Minibinder substitutions against an ACT domain-containing protein from Peptostreptococcaceae

Target sequence: MRTLNFTLRNGMDSMVRVMSLLRRKGFDIKQIRLSGNMLEFEIAEEFSMTVLNNVSKLADVTYIAA

Starting binder: MITEEQLKEFLEKLFVRDLRELKEEYGDSLTFEMAKAQFAGLFKFGRQFTKDPEFIKKILIKAMKQFFPDVSEDDFDDVIAKILQ

This is the structural model for those sequences.
Amino acid sequence: MRTLNFTLRNGMDSMVRVMSLLRRKGFDIKQIRLSGNMLEFEIAEEFSMTVLNNVSKLADVTYIAA
Amino acid sequence: MITEEQLKEFLEKLFVRDLRELKEEYGDSLTFEMAKAQFAGLFKFGRQFTKDPEFIKKILIKAMKQFFPDVSEDDFDDVIAKILQ
């Protein structure tokens, strides 16, 4: 499992867009945490780059490696 | 952690977005059964955040009524029971 962190630019609306994207793509996202504007979750290592690439395309977020 | 108020906003907005996207894709072909399948998926997802199934149920039905105004809480009892077993 690998932990990914993203800073959300638009609060809950950004959280919704990220989670909607990942659920539509069928990723199993675990341990979802939101602290302020920082979204953190766990993903299986083999999917981490794909998830990172998909989420990073959204204008709502910046990637922050753990 | 996510607060109850944040979770309420999150789940409601997420489900409304899911239903809006289905409506945009399927238009008049969107059925209640398709939306009910989305309800089931999101109910399962919401259980990651809370052990209170009634909390999730009420939020999702509120969102469902925006697209299917005539639904009742009873329409989802079978799906919820299956998930909770």
């Amino acid at each position: 499992m690998r932990t990914l962190n993203f800073t959300l630019r638009n609060g809950m609306d950004s959280m919704v867009r990220v989670m909607s994207l990942l659920r539509r793509k069928g990723f199993d996202i675990k341990q979802i945490r939101l602290s302020g504007n920082m979204l953190e979750f766990e993903i299986a290592e083999e999917f981490s780059m794909t998830v990172l690439n998909n989420v990073s395309k959204l204008a709502d977020v910046t990637y922050i490696a753990a | 952690m996510i607060t109850e108020e944040q979770l309420k906003e999150f789940l409601e907005k997420l489900f409304v977005r899911d239903l809006r996207e289905l409506k945009e894709e399927y238009g008049d072909s969107l059925t209640f059964e398709m939306a009910k399948a989305q309800f089931a998926g999101l109910f399962k997802f919401g259980r990651q955040f809370t052990k209170d199934p009634e909390f999730i149920k009420k939020i999702l039905i509120k969102a469902m009524k925006q697209f299917f105004p005539d639904v009742s809480e009873d329409d989802f009892d079978d799906v919820i029971a299956k998930i909770l077993q």

All structures and binding effects described here were predicted by computation, not measured in a laboratory.

1. The first mutant had leucine in place of Ile2 in the binder's N-terminal loop, and histidine in place of Gln6 and asparagine in place of Lys13 in helix 1. The old residues had respectively grazed target Leu34, packed against target Met12 and formed a salt bridge with target Asp13. The substitutions were expected to weaken binding greatly, and the starting binder remained the reference. No reliable bound arrangement emerged, so contacts could not explain the loss.

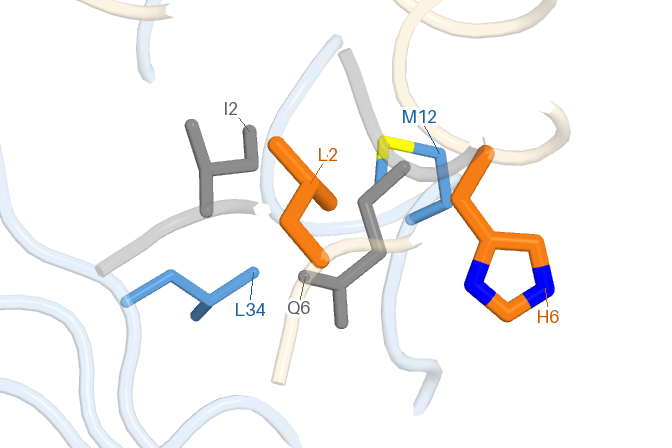
Leucine in place of Ile2 and histidine in place of Gln6 near target Met12 and Leu34, with old side chains gray, new ones orange and target residues blue. Throughout, dashed lines are the polar contacts of just the one model drawn; only those that persist from model to model count as bonds in the text.

2. Leucine in place of Ile2 was paired with valine in place of Leu42, a helix 2 residue that skimmed target Arg23. Predicted binding improved, and this mutant became the reference. Leu2 packed against target Met15, Arg33 and Leu34, and binder Gln6 gained a hydrogen bond to that leucine's backbone, while Val42 stayed marginal. Leucine, branching farther from the backbone, may have fitted better, though it was not tested alone.

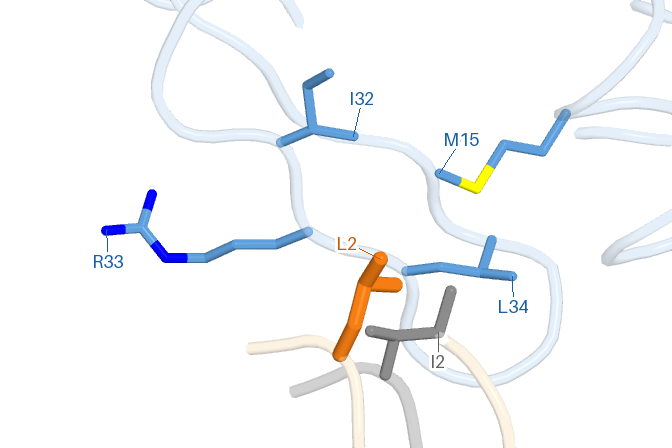
Leucine in place of Ile2, with target Met15, Ile32, Arg33 and Leu34.

3. This mutant carried alanine in place of Leu2, and phenylalanine in place of Leu14, which had rested on target Ser20 and Arg23 from helix 1. It was predicted to bind far worse and was dropped. Phe14 additionally reached target Met19, but Ala2 held only a backbone hydrogen bond with target Leu34, and binder Gln6 lost its own. Lost loop packing or crowding by the ring could have been responsible.

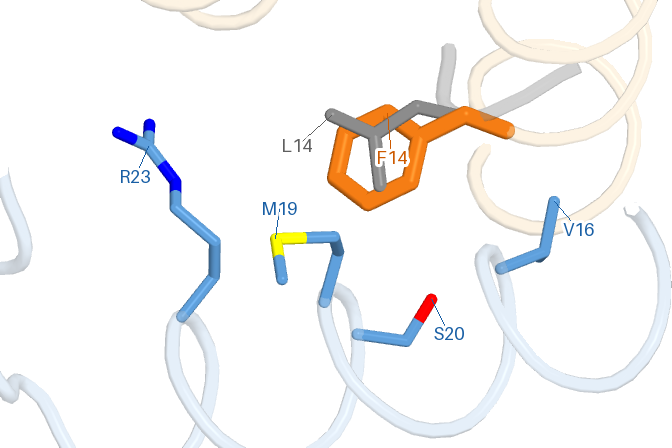
Phenylalanine in place of Leu14, with target Val16, Met19, Ser20 and Arg23.

4. Tyrosine in place of Met1, which brushed target Arg33, accompanied leucine in place of Lys13, which bridged to target Asp13 and lay against target Val16. The modelled mutant bound less avidly than the reference and was set aside. Tyr1 made only glancing contacts, and binder Gln6 lost its hydrogen bond. Leu13 still met Val16 but could not pair with the aspartate, a likely cost.

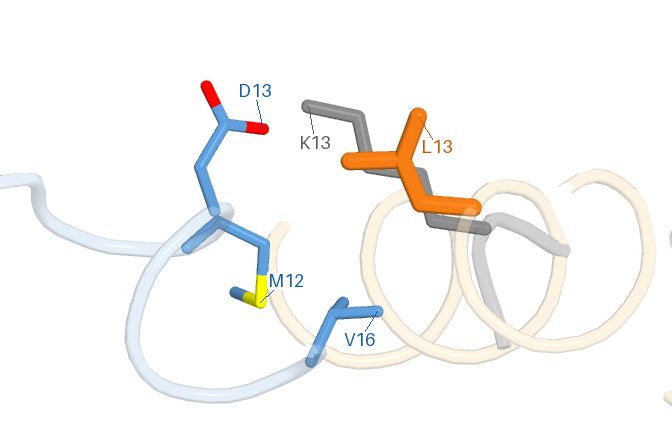
Leucine in place of Lys13, with target Met12, Asp13 and Val16.

5. Helix 1 received tyrosine in place of Phe10 and tyrosine in place of Arg17. The phenylalanine had covered target Met12, Met15, Val16 and Met19; the arginine had touched target Arg17 and hydrogen-bonded to target Ser20. Computed binding was severely impaired, and the reference stood. Tyr10 kept the same partners, and Tyr17 packed on target Val16, Arg17 and Ser20. The contacts gave no clear explanation, although burying a hydroxyl in the nonpolar patch may have been costly.

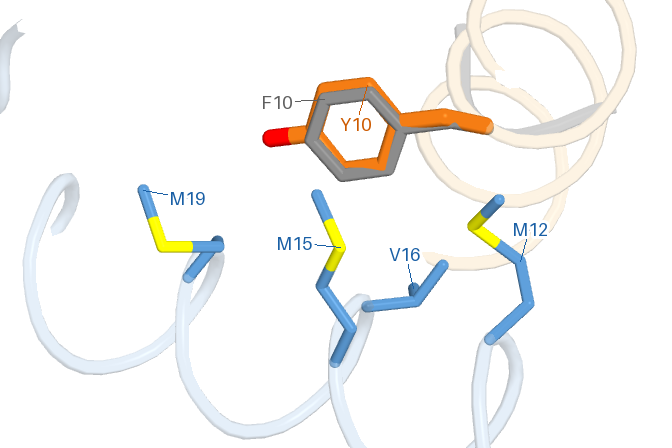
Tyrosine in place of Phe10, with target Met12, Met15, Val16 and Met19.

6. Asparagine in place of Lys13, the partner of target Asp13, came with glutamate in place of Gly41, whose helix 2 backbone hydrogen-bonded to target Arg23. The pair was expected to weaken binding and was not kept. Asn13 only grazed target Met12 and Val16, and Glu41 hardly met Arg23. Losing either polar interaction could have mattered.

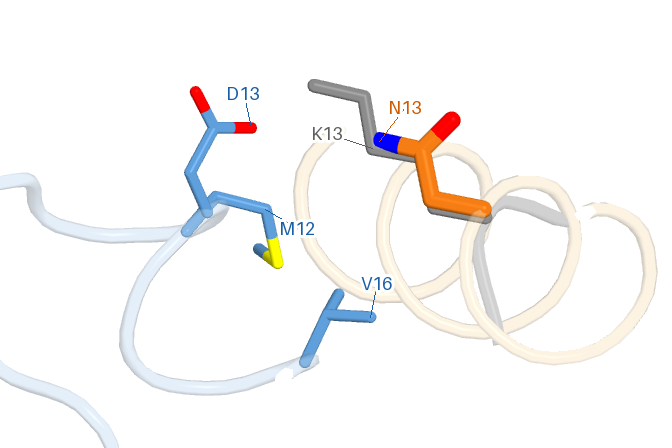
Asparagine in place of Lys13, with target Met12, Asp13 and Val16.

7. The substitutions were serine in place of Met1, tyrosine in place of Arg17 and leucine in place of Glu21. The methionine had skimmed target Arg33, the arginine had met target Arg17 and Ser20, and the helix 1 glutamate had bridged to target Arg24. With these introduced, predicted binding improved, giving a new reference. Ser1 and Leu21 made little contact, whereas Tyr17 lay across target Val16, Arg17 and Ser20, and binder Asp18 gained a hydrogen bond to Ser20. A neutral ring plausibly suited this arginine-rich surface better than another positive charge, which also pointed to Tyr10 as mutant 5's problem.

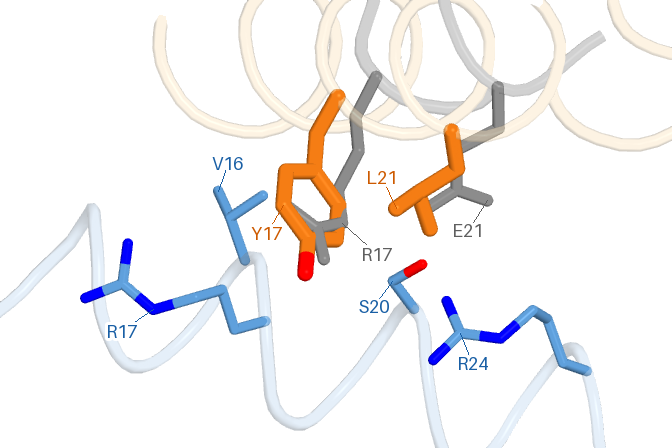
Tyrosine in place of Arg17 and leucine in place of Glu21, with target Val16, Arg17, Ser20 and Arg24.

8. Valine in place of Phe10 and aspartate in place of Tyr17 altered both rings lying along the target's helix around Val16. The mutant was predicted to bind worse and was discarded. Val10 reached only target Met15 and Met19, and Asp17 scarcely touched Val16. Both side chains were probably too short to cover the surface.

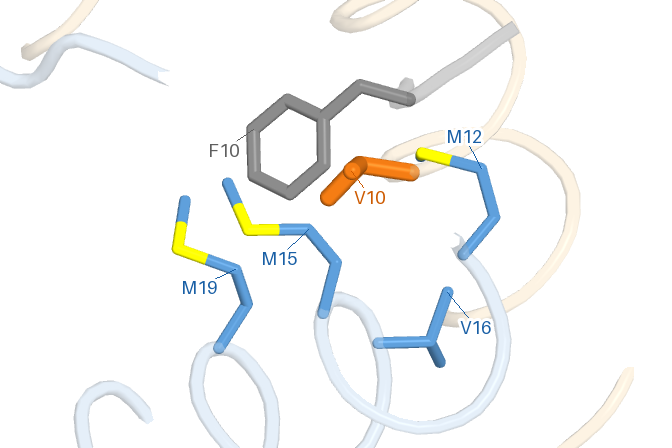
Valine in place of Phe10, with target Met12, Met15, Val16 and Met19.

9. This mutant combined isoleucine in place of Phe10, on the target's methionine patch, glutamine in place of Lys13, opposite target Asp13, and asparagine in place of Phe45, which packed on target Arg23 and Ile32 from helix 2. In the model it bound much less avidly, so the reference stayed. Ile10 lost target Val16 and Met19, Gln13 traded the salt bridge for contact with target Met12, and Asn45 lost Ile32. Each loss may have contributed.

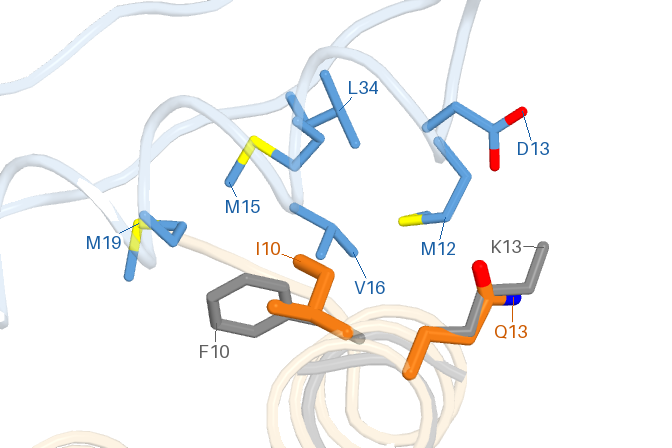
Isoleucine in place of Phe10 and glutamine in place of Lys13, with target Met12, Asp13, Met15, Val16 and Met19.

10. Glutamate in place of Asp18 in helix 1 was joined by glutamate in place of Asp74 in helix 4. Asp18 had hydrogen-bonded to target Ser20 and bridged to target Arg23; Asp74 had no lasting target contact. Computed binding was improved, and the mutant became the reference. Glu18 kept both interactions and added packing on Ser20, while Glu74 stayed clear of the target. The extra methylene at position 18 was the likelier cause, though it was not isolated.

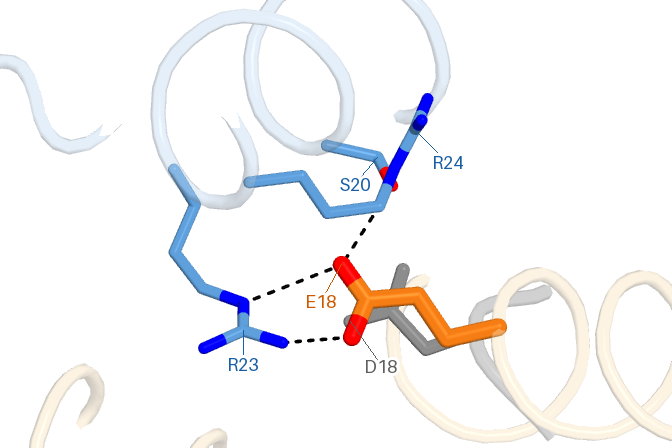
Glutamate in place of Asp18, with target Ser20, Arg23 and Arg24.

11. Alanine in place of Leu14, which sat on target Val16 and Ser20, came with leucine in place of Arg47 (helix 2) and leucine in place of Phe55 (helix 3), neither in steady target contact. The set was expected to weaken binding sharply and was dropped. Ala14 just brushed Val16, and binder Glu18 stopped packing on Ser20. Alanine probably left a gap, but the other substitutions might have disturbed the binder's fold.

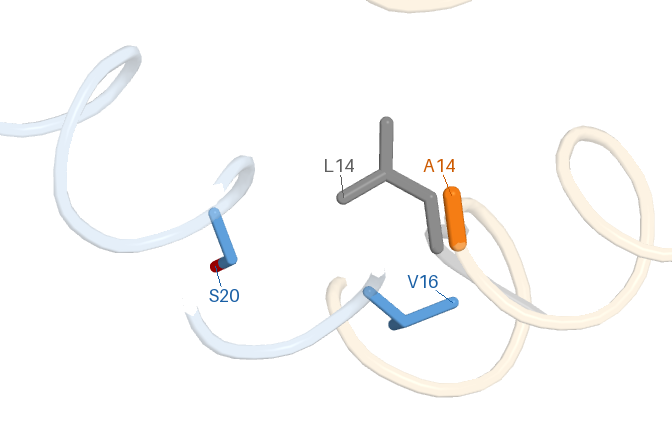
Alanine in place of Leu14, with target Val16 and Ser20.

12. Aspartate in place of Ser1, which grazed target Ile32 and Arg33, was paired with tyrosine in place of Phe45, which lay on target Arg23. Predicted binding held about steady, and the reference was retained. Asp1 made a backbone hydrogen bond with Ile32, and Tyr45 kept the arginine contact. Both sites seemed to tolerate added polarity.

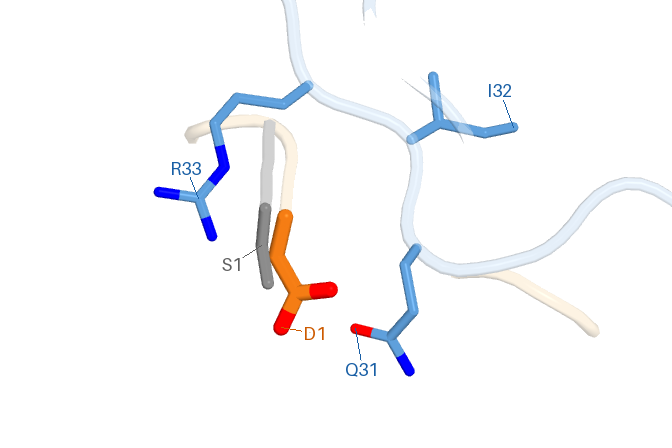
Aspartate in place of Ser1, with target Gln31, Ile32 and Arg33.

13. The mutant had isoleucine in place of Leu2, then against target Met15 and Arg33, and glycine in place of Glu18, the partner of target Ser20 and Arg23. It was predicted to bind far worse and was not adopted. Neither new residue held a steady contact, and binder Gln6 lost its hydrogen bond. Two anchors apparently went together, and glycine may also have loosened the helix.

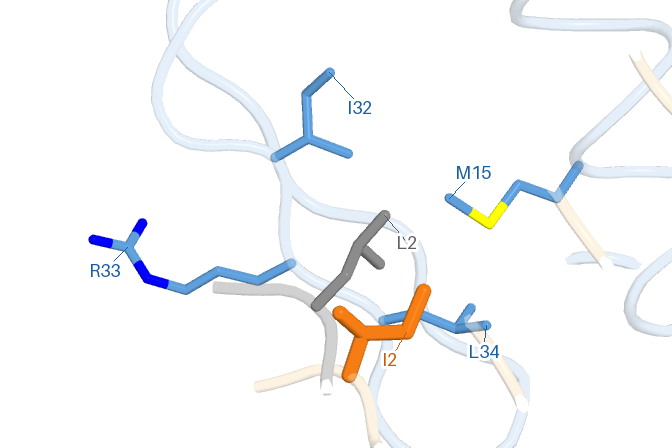
Isoleucine in place of Leu2, with target Met15, Ile32, Arg33 and Leu34.

14. Valine in place of Phe10 and histidine in place of Leu14 changed neighboring residues that shared target Val16. The modelled binder bound much less avidly than the reference, which was kept. Val10 met only target Met12 and Met15, while His14 packed on target Val16 and Met19 but left Ser20. A smaller side chain beside a more polar one probably covered this hydrophobic surface poorly.

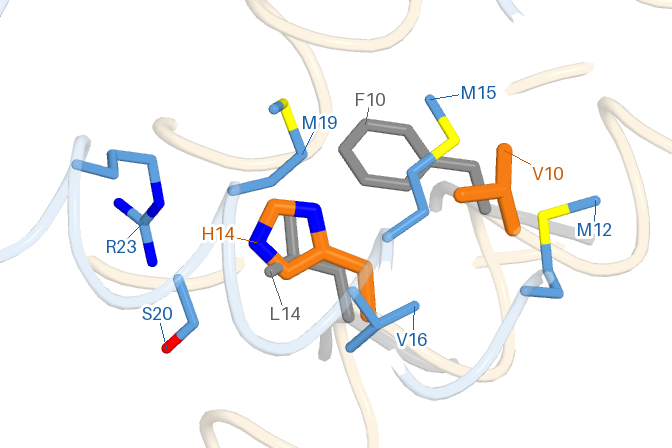
Valine in place of Phe10 and histidine in place of Leu14, with target Met12, Met15, Val16, Met19 and Ser20.

15. Threonine in place of Ser1 and alanine in place of Leu2 altered the loop beside target Met15 and Arg33, while glutamate in place of Gln38 altered a helix 2 residue grazing target Arg23. Computed binding was heavily impaired, and the mutant was discarded. Glu38 formed a salt bridge with Arg23, but Thr1 only skimmed target Leu34, Ala2 had no steady contact, and binder Gln6 lost both its partners. The new charge pair apparently could not offset the loosened N-terminus.

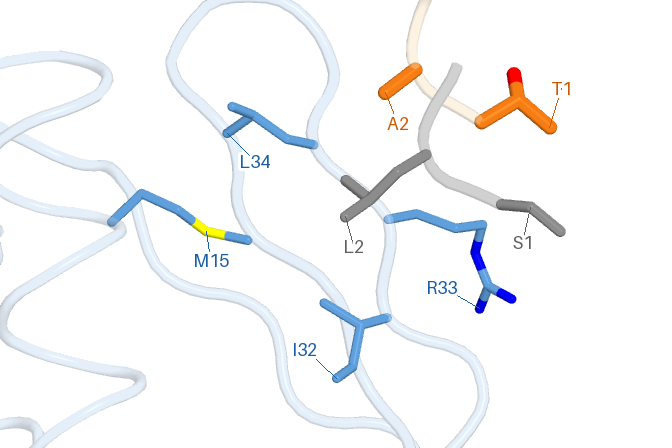
Alanine in place of Leu2 and threonine in place of Ser1, with target Met15, Ile32, Arg33 and Leu34.

16. Helix 1 took phenylalanine in place of Gln6, alanine in place of Phe10 and glutamate in place of Tyr17. The old residues had spanned target Leu34 and the helical face from Met12 to Ser20. These substitutions were expected to weaken binding greatly and were not kept. The binder shifted, and its Lys13 lost the salt bridge. Phe6 packed on target Met12, Met15 and Leu34, but Ala10 kept only target Met19, and Glu17 held nothing steadily. One new ring seemingly could not replace the two removed.

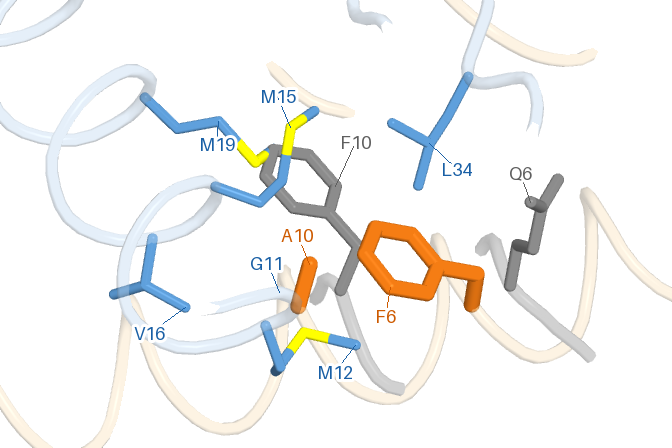
Alanine in place of Phe10 and phenylalanine in place of Gln6, with target Met12, Met15, Val16, Met19 and Leu34.

17. Arginine in place of Glu9, which lay on target Met12 from helix 1, accompanied valine in place of Phe49, which lay on target Ile32 from helix 2. Predicted binding held roughly steady, leaving the reference unchanged. Arg9 still packed on Met12, suggesting that charge mattered little there, and Val49's fainter contact with Ile32 carried no evident cost.

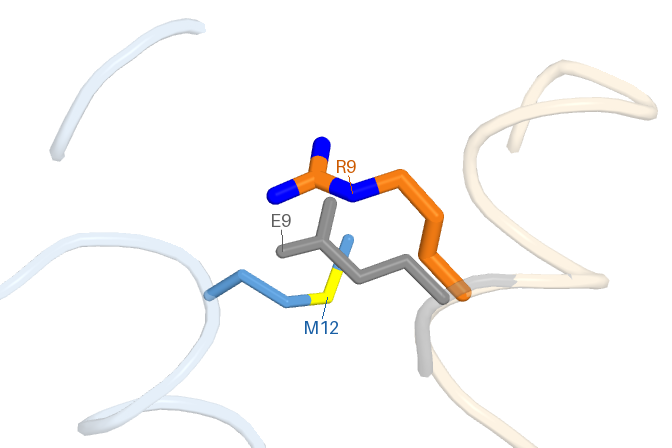
Arginine in place of Glu9, with target Met12.

Mutant 10 was the best design, carrying Ser1, Leu2, Tyr17, Glu18, Leu21, Val42 and Glu74. Its interface was modelled with confidence, and it was predicted to bind far better than the starting binder.

Final sequence: SLTEEQLKEFLEKLFVYELRLLKEEYGDSLTFEMAKAQFAGVFKFGRQFTKDPEFIKKILIKAMKQFFPDVSEEDFDDVIAKILQ

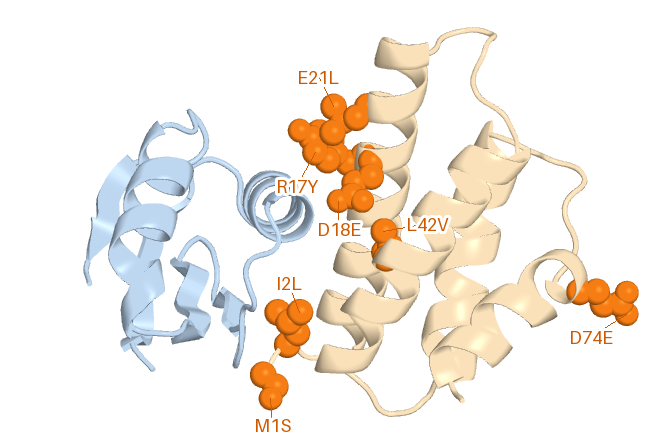
The final complex, with the target pale blue, the binder pale orange and side chains differing from the start as orange spheres.

Although every substitution was tested in combination, the predictions favored a consistent pattern, carried mainly by the binder's first helix. They favored phenylalanine at position 10 over target Met12, Met15, Val16 and Met19, leucine at 14 on target Val16 and Ser20, and tyrosine at 17 beside target Arg17. Flanking these, they favored lysine at 13 for target Asp13 and glutamate at 18 for target Ser20 and Arg23. At the N-terminus, they favored leucine at 2 against target Met15 and Arg33, with glutamine at 6 hydrogen-bonding to the backbone of target Leu34.

Binder positions 1, 9 and 49 appeared tolerant, and 45 accepted phenylalanine or tyrosine. The predictions argued against shrinking the side chains at 2, 10, 14, 17 or 18, adding a hydroxyl at 10, putting a ring at 14, or removing the positive charge at 13.